Researcher: The target is the antitoxin HicB from Actinomycetaceae, with the sequence: MRVMIDVKLNRSGKWWAAEVPVGDRTFYTQGRDLAEVKMMAEDVLKMCAEDETLPNPESMEVNLVLPRAFAADIAAYRSDQEAAQVAAEKSRKTQSTLVVRLRGEGVKVADIAAMLGITKGRVSQLAKA

The starting minibinder is: DEREAKMLLAALEFFIKKVKRALKKGKITKEELKHYKERLKEQMEEMEKQLEKMKDEELRKEFKEVLEEAEEVLEELEEAEKKQ

The predicted pose of the binder on its target:
């Protein structure tokens, strides 16, 4: 079972500055990019293990935690992305329901295709549902 | 600010410890030597820039002490590189 170590990141000039919590201590390191700073944080764990203050470093996984300013913007992006995905799913369900209803009212396949901006083949496919 | 300066100091101190440990073990590749030298120089440069802006005399003293130690380790790395 892996234990996640939350490594807090901040921008410091051209560096990602990292706070690495190990037990009651906090170690500091830095890297020029996210891959390097993760590697440096892993080195902190390895060196703590060499000092026998951290058992089983291989069972631990570094999780990079972005600064709050970045995290808020990224969360907003992810929320928008999810909303777009949900809207697309709703549109597909609405499309199917609408095709079935319009066919039931006697609307020709060609007219439904024109009204919804889809192919006649797609209308026929949705109508079989 | 003061927190950023202290984090930079702690990061260099850790890197120095890492490099010293690697030198003591005596199994450093040529690629590792170049990497350690380049990184040490970059971290020292950043600390020197911070030192130019720093007003806290106690923290300035700490920076100068760690920079001096970093210079000594850099010389050790250069000597190790020449022997390879």
């Amino acid at each position: 079972m892996r234990v996640m170590i939350d490594v807090k990141l901040n921008r410091s000039g051209k560096w990602w500055a990292a706070e690495v919590p190990v037990g009651d201590r906090t170690f500091y390191t830095q890297g020029r990019d996210l891959a390097e700073v993760k590697m440096m944080a892993e080195d902190v764990l390895k060196m703590c293990a060499e000092d026998e203050t951290l058992p089983n470093p291989e069972s631990m996984e570094v999780n990079l935690v972005l600064p709050r300013a970045f995290a808020a913007d990224i969360a907003a992006y992810r929320s928008d992305q999810e909303a777009a995905q949900v809207a697309a799913e709703k549109s597909r369900k609405t499309q199917s329901t609408l095709v079935v209803r319009l066919r039931g009212e006697g609307v020709k396949v060609a007219d439904i295709a024109a009204m919804l901006g889809i192919t006649k083949g797609r209308v026929s496919q949705l109508a079989k549902a | 600010d003061e927190r950023e300066a202290k984090m930079l100091l702690a990061a260099l101190e850790f890197f120095i410890k890492k490099v010293k440990r690697a030198l003591k073990k005596g199994k450093i590749t040529k690629e590792e030597l170049k990497h350690y030298k380049e990184r040490l120089k970059e971290q020292m440069e950043e600390m020197e820039k911070q030192l130019e802006k720093m007003k806290d005399e106690e923290l300035r003293k700490e920076f100068k002490e760690v920079l001096e130690e970093a210079e000594e380790v850099l010389e050790e790395l250069e000597e190790a590189e020449k022997k390879q």

Modeller: Every structure here, and every gain, loss or neutral effect, is a computational estimate rather than a measurement.

Researcher: The first step is A11Y/E42D. Binder A11, in helix 1, rests on target T29 and Q30. Binder E42, in helix 2, lies against target W15 and forms a salt bridge with R32. Does this compromise predicted recognition?

Modeller: Yes, severely, and no reliable bound structure emerges. Tyrosine may be too bulky for a spot where alanine sits against the target's strand, though this pair alone cannot establish that. The starting design remains the incumbent.

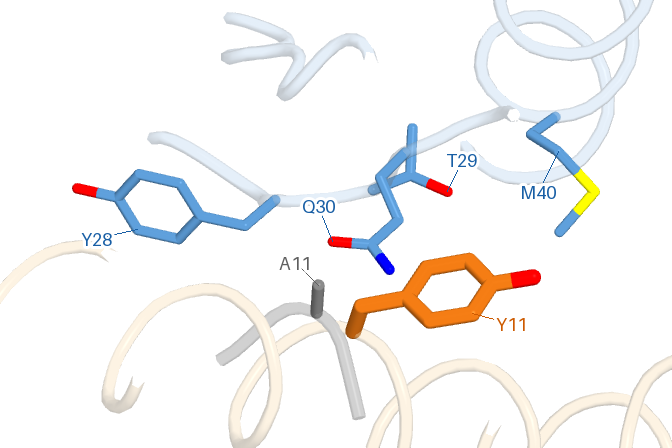
A11Y near target Y28, T29, Q30 and M40, with the old side chain gray, the new one orange and target residues blue. In every panel, a dashed line is a polar contact in that particular model; only those that persist from model to model count as bonds in the text.

Researcher: In binder helix 1, F14 packs against target V44 and M47, while K18 touches M47 and pairs with D43. Is F14A/K18N likely to harm binding?

Modeller: Yes, likely very harmful, and it is dropped. The binder has no dependable placement. Losing both a large hydrophobic ring and a positive charge probably weakens its hold on the target's helix.

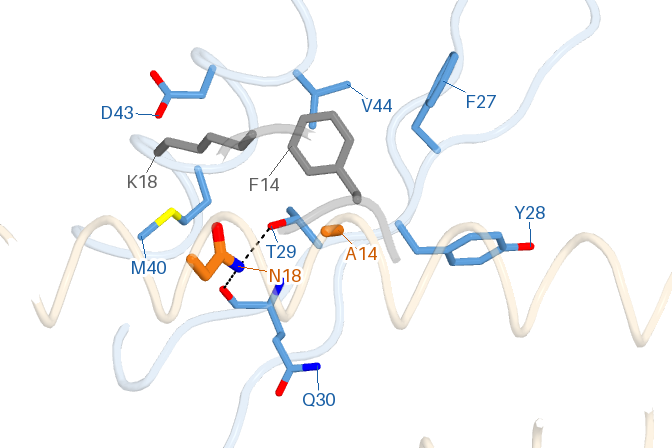
F14A/K18N with target F27, Y28, T29, Q30, M40, D43 and V44.

Researcher: Binder F15, in helix 1, leans on target M40. Is complex formation favoured or disfavoured by F15Y?

Modeller: Favoured, in the prediction, so this becomes the incumbent. Tyrosine keeps the M40 contact, and binder R39 now also packs against target W15. The added hydroxyl shows no hydrogen bond to the target, so the benefit may be indirect.

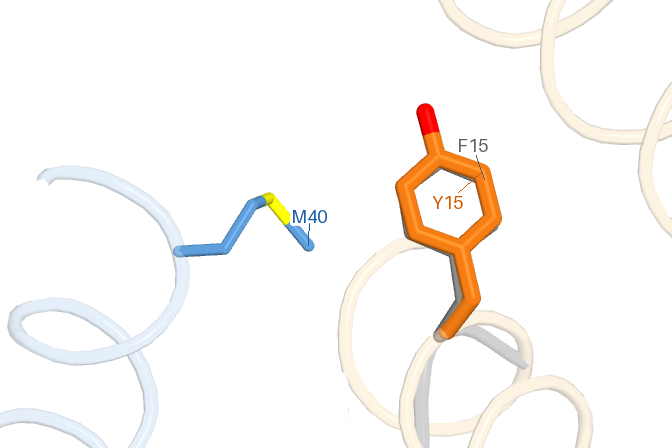
F15Y beside target M40.

Researcher: In this incumbent, binder F14 touches target T29, M40, D43, V44 and M47. What is the impact of F14L on binding strength?

Modeller: Predicted strength decreases, so F14 stays. Leucine keeps M47 and picks up target F27, but loses the rest. It is still hydrophobic, yet its shorter, branched shape seems to cover this patch less well.

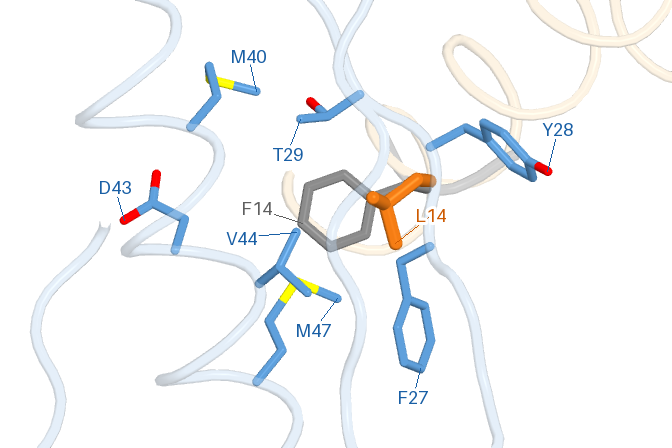
F14L among target F27, Y28, T29, M40, D43, V44 and M47.

Researcher: Next is E4Q/F14L/K25F, all in binder helix 1. Besides F14's hydrophobic contacts, E4 hydrogen-bonds to target S12 and K25 pairs with E50. Which way does binding move?

Modeller: Downward: modelled binding deteriorates, and the incumbent stands. Binder Q4 only grazes target R11, L14 touches V44 and M47, and F25 finds no lasting partner. Binder K18 also slips off M47. F14L is unfavourable by itself, so the cost of losing the two polar contacts is unclear.

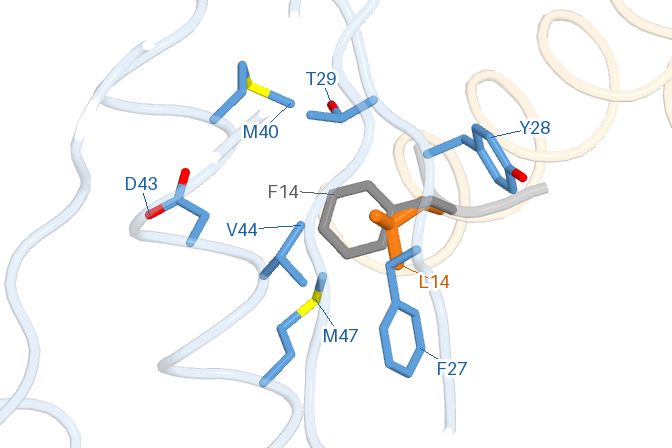
F14L, from the triple mutation, with target F27, Y28, T29, M40, D43, V44 and M47.

Researcher: Now take E42D alone, at the binder position that contacts target W15 and R32. Does it damage binding?

Modeller: It doesn't; computed binding is about the same, and the mutation is not adopted. Aspartate is a carbon shorter but keeps both the packing and the salt bridge. That points to A11Y as the likely problem in the first step, although the background now includes F15Y.

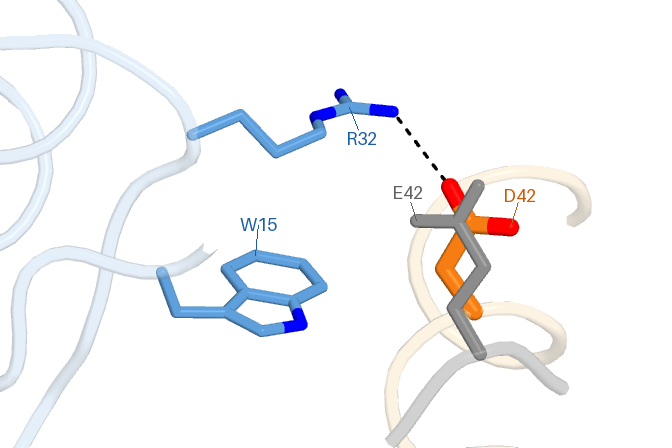
E42D beside target W15 and R32.

Researcher: Binder K17 and K18, in helix 1, both flank target M47, pairing with D51 and D43 respectively. Does K17L/K18L compromise recognition?

Modeller: Yes, predicted recognition falls sharply, with no convincing complex, so both lysines stay. Leucine can imitate the greasy part of a lysine but not its charged tip. Removing both charges beside an acidic helix is the probable cause.

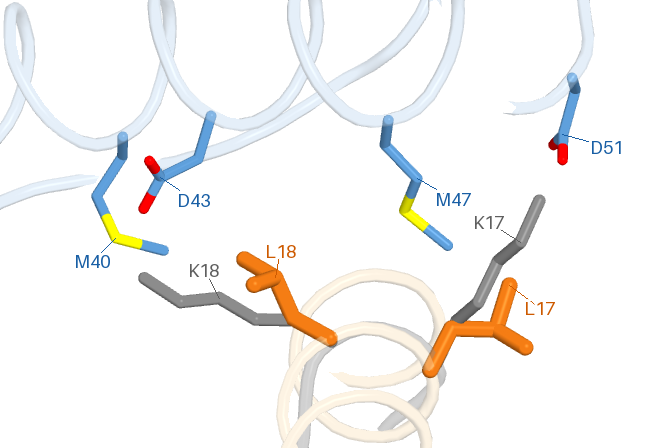
K17L/K18L with target M40, D43, M47 and D51.

Researcher: Binder E57, in helix 3, has no persistent contact with the target. Is E57K likely to be harmful?

Modeller: No, likely neutral, and the incumbent is unchanged. Lysine makes no lasting contact either, so the charge reversal is presumably too remote to matter.

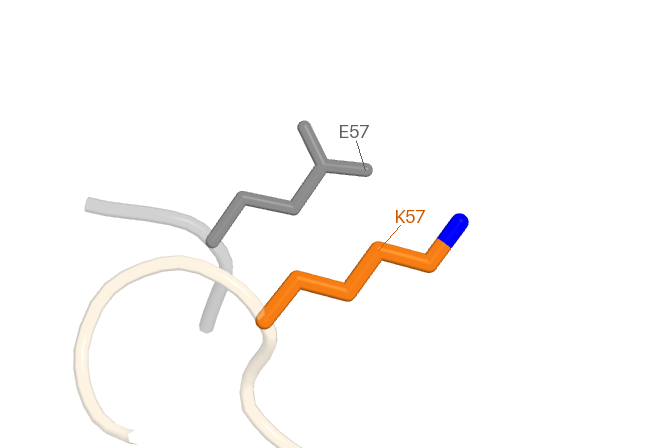
E57K, with no target residue close enough to be drawn.

Researcher: Binder R3, near the start of helix 1, pairs with target E19, while K18 engages D43 and M47. Does R3N/K18F favour or disfavour the complex?

Modeller: It strongly disfavours it in the prediction and is discarded. No trustworthy binding mode appears. Neither replacement can form a salt bridge, and phenylalanine puts a bulky ring near target D43. Each variant so far that replaces K18 loses its defined placement, but always with a second mutation present.

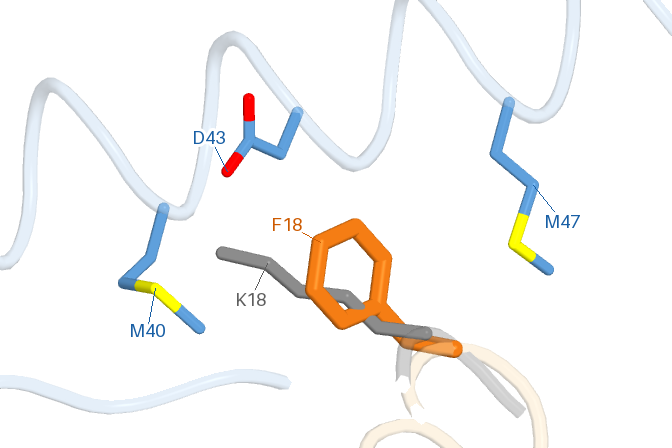
K18F near target M40, D43 and M47.

Researcher: R3K/E38D changes that same partner of target E19, plus binder E38 in helix 2, which has no stable target contact. What happens to binding strength?

Modeller: Predicted strength is essentially unaffected, and neither mutation is kept. Binder K3 preserves the salt bridge to E19, and D38 stays unengaged. Conserving both charges appears to be enough here.

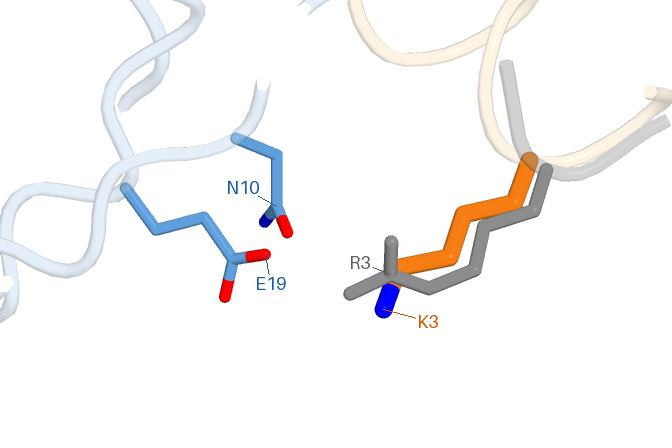
R3K beside target N10 and E19.

Researcher: F14M/E42D alters the binder ring on the target's M40, V44 and M47 patch, and the acid beside target W15 and R32. In which direction does binding change?

Modeller: Neither, to any clear degree, in the prediction, so the incumbent holds. Binder M14 packs against target F27, V44 and M47. Binder D42 keeps its contacts and adds a salt bridge to target K14. Flexible methionine may fit better than leucine, though the extra bridge could mask a cost.

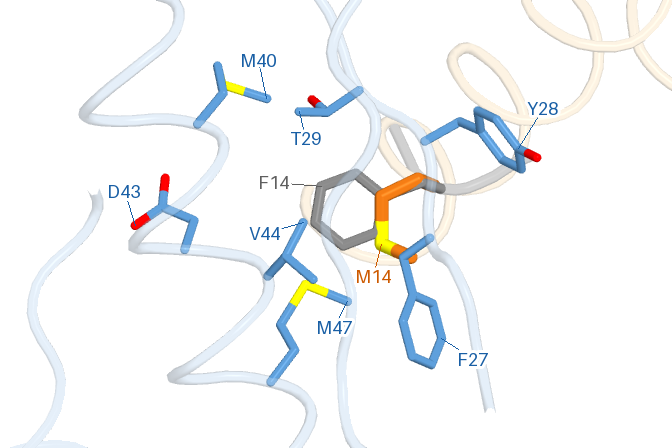
F14M among target F27, Y28, T29, M40, D43, V44 and M47.

Researcher: Binder R3 pairs with target E19, and binder K17 pairs with D51 while touching M47. Does R3L/K17L damage binding?

Modeller: It does; predicted binding suffers, and the pair is rejected. Binder L17 still touches M47, but L3 disengages and both salt bridges vanish, which may explain the decline. It is milder than with K17L/K18L, hinting that K18 matters more than R3.

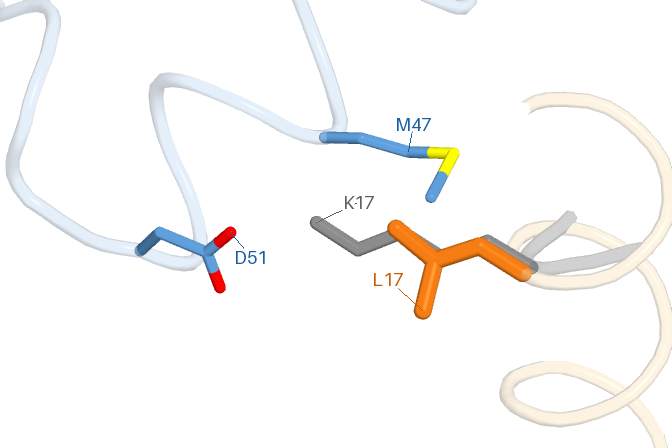
K17L beside target M47 and D51.

Researcher: Back to binder A11, against target T29 and Q30. Does A11I compromise recognition?

Modeller: No, modelled recognition is much the same, and alanine stays. Isoleucine adds target Y28 to those contacts, and binder M7 gains target A17. However, binder E4 loses its hydrogen bond to S12, and binder R39 loses its hold on the Q30 backbone and M40. The gains and losses seem to cancel.

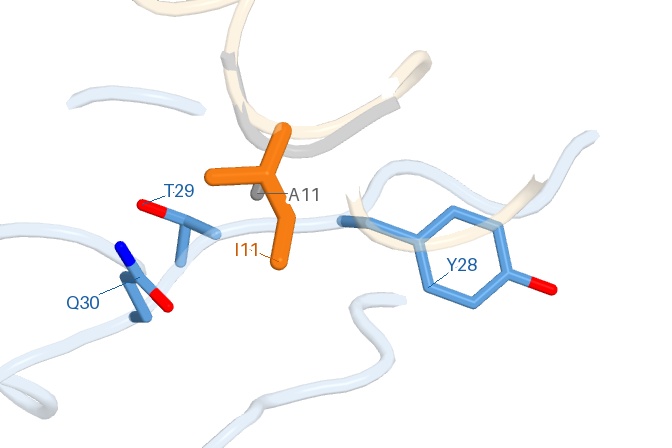
A11I against target Y28, T29 and Q30.

Researcher: Consider M7D/R21A/R39Y. In binder helix 1, M7 packs on target E19 and Y28, while R21 pairs with E50 and D51, touches M47 and hydrogen-bonds to its backbone. In helix 2, R39 touches target W15 and M40, pairs with E36 and bonds to the Q30 backbone. Is this likely to be harmful?

Modeller: Yes, likely very harmful, and it is set aside. The complex has no reliable predicted structure. Aspartate brings a negative charge near target E19, alanine cannot replace R21's polar network, and tyrosine removes R39's charge. Their separate costs are unknown.

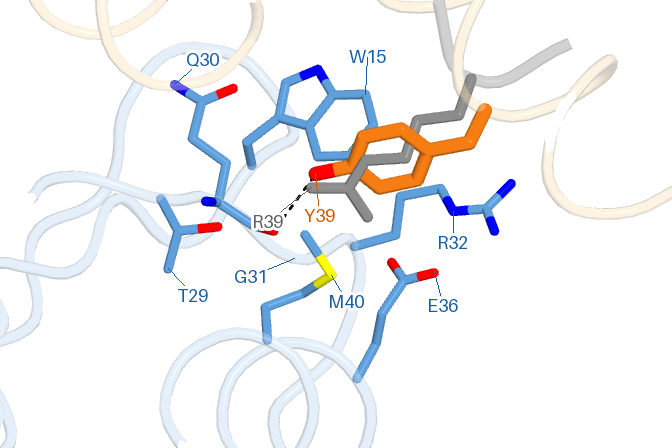
R39Y with target W15, T29, Q30, G31, R32, E36 and M40.

Researcher: In binder helix 2, E42 contacts target W15 and R32, while E46 currently has no steady partner. Is complex formation favoured or disfavoured by E42D/E46D?

Modeller: Favoured, by the computation, making this the new incumbent. Binder D42 keeps its contacts and also pairs with target K14. Binder D46 pairs with that same lysine and hydrogen-bonds to W15. Since E42D alone is neutral, E46D appears to supply the gain, by itself or in cooperation. The shorter side chains may position their charges better.

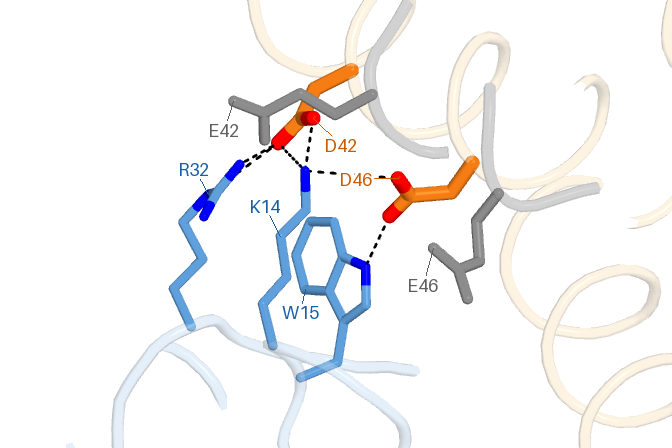
E42D/E46D beside target K14, W15 and R32.

Researcher: Next is L8H/K17E/R39F. Binder L8, in helix 1, only brushes target Q30. K17 contacts target M47 and D51, and R39 contacts W15, Q30, E36 and M40. What is the impact on binding strength?

Modeller: Predicted strength increases, and all three join the incumbent. Binder H8 hydrogen-bonds to target S12 and Q30 and packs against W15. F39 gives up arginine's polar bonds but lies against W15, R32, E36 and M40. E17 keeps M47 and loses the D51 bridge.

Elsewhere, binder E38 now pairs with target R32, Q43 bonds to Q30, and D46 packs on W15. A closer fit around that tryptophan plausibly outweighs the lost bridges, but no single mutation can be credited.

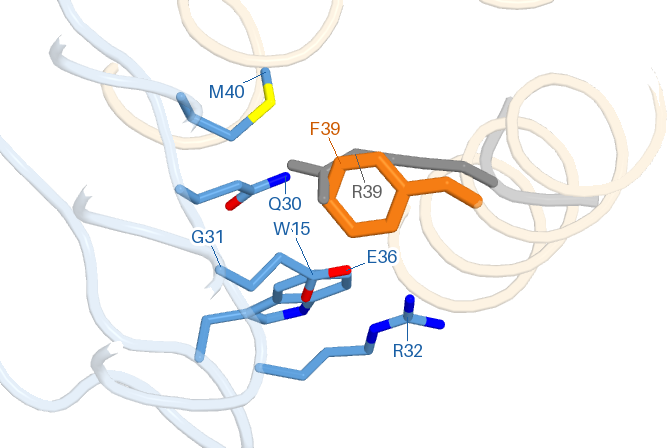
R39F among target W15, Q30, G31, R32, E36 and M40.

Researcher: Binder F14 now touches target M40, D43, V44 and M47, and binder Y15 rests on M40. Which way does F14Y/Y15L move binding?

Modeller: Steeply downward in the prediction, so it is rejected. Binder Y14 touches target T29, V44 and M47 and hydrogen-bonds to the V44 backbone, but neither new residue holds M40. Binder K18 loses M47, while Q43 gains packing on target Q30. Uncovering M40 and pushing a hydroxyl into a hydrophobic patch could both contribute.

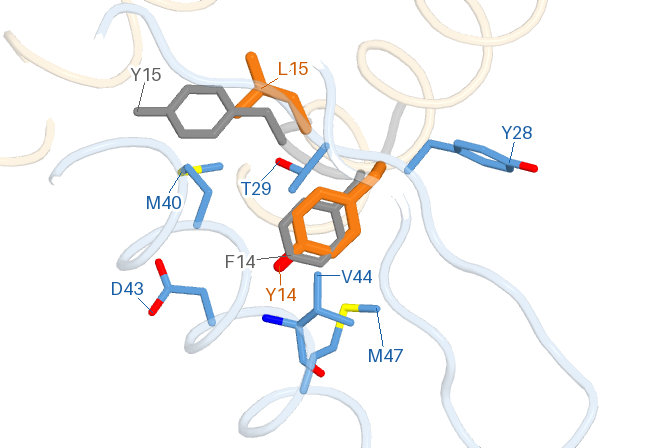
F14Y/Y15L with target Y28, T29, M40, D43, V44 and M47.

Researcher: Which design comes out best overall?

Modeller: The incumbent carrying L8H/F15Y/K17E/R39F/E42D/E46D. It has a confidently modelled interface and is predicted to bind far better than the start.

Its sequence is: DEREAKMHLAALEFYIEKVKRALKKGKITKEELKHYKEFLKDQMEDMEKQLEKMKDEELRKEFKEVLEEAEEVLEELEEAEKKQ

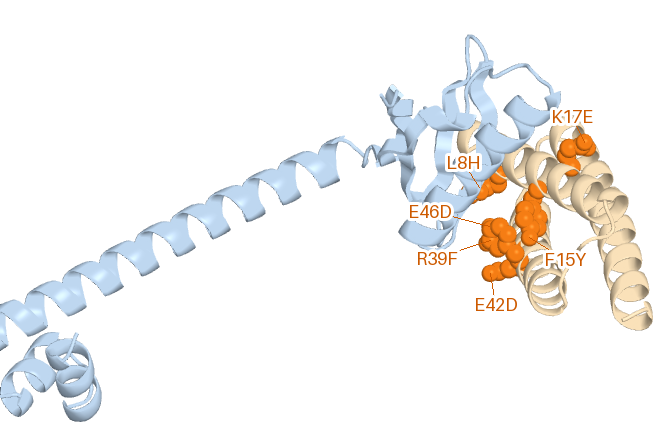
The whole final complex, with the target pale blue, the binder pale orange and side chains that differ from the start as orange spheres.

Researcher: What does this target want from a binder?

Modeller: The predictions favour hydrophobic cover for the target's M40, V44 and M47, from phenylalanine at binder position 14 and tyrosine at 15. Binder M7, A10 and A11 lie along target Y28 to Q30, where isoleucine at 11 is tolerated and tyrosine is suspect.

They also favour keeping binder K18, R21 and K25 opposite target D43, E50 and D51, although that evidence comes from combined mutations. Positive charge at binder 17 is dispensable in the best design, which also no longer shows R3's salt bridge.

Around target W15, they favour histidine at binder 8 and phenylalanine at 39, tested together, and aspartates at 42 and 46, with binder acids meeting target K14 and R32. They argue against leucine or alanine at binder 14, leaving target M40 uncovered, and stripping several positive charges from binder helix 1 at once.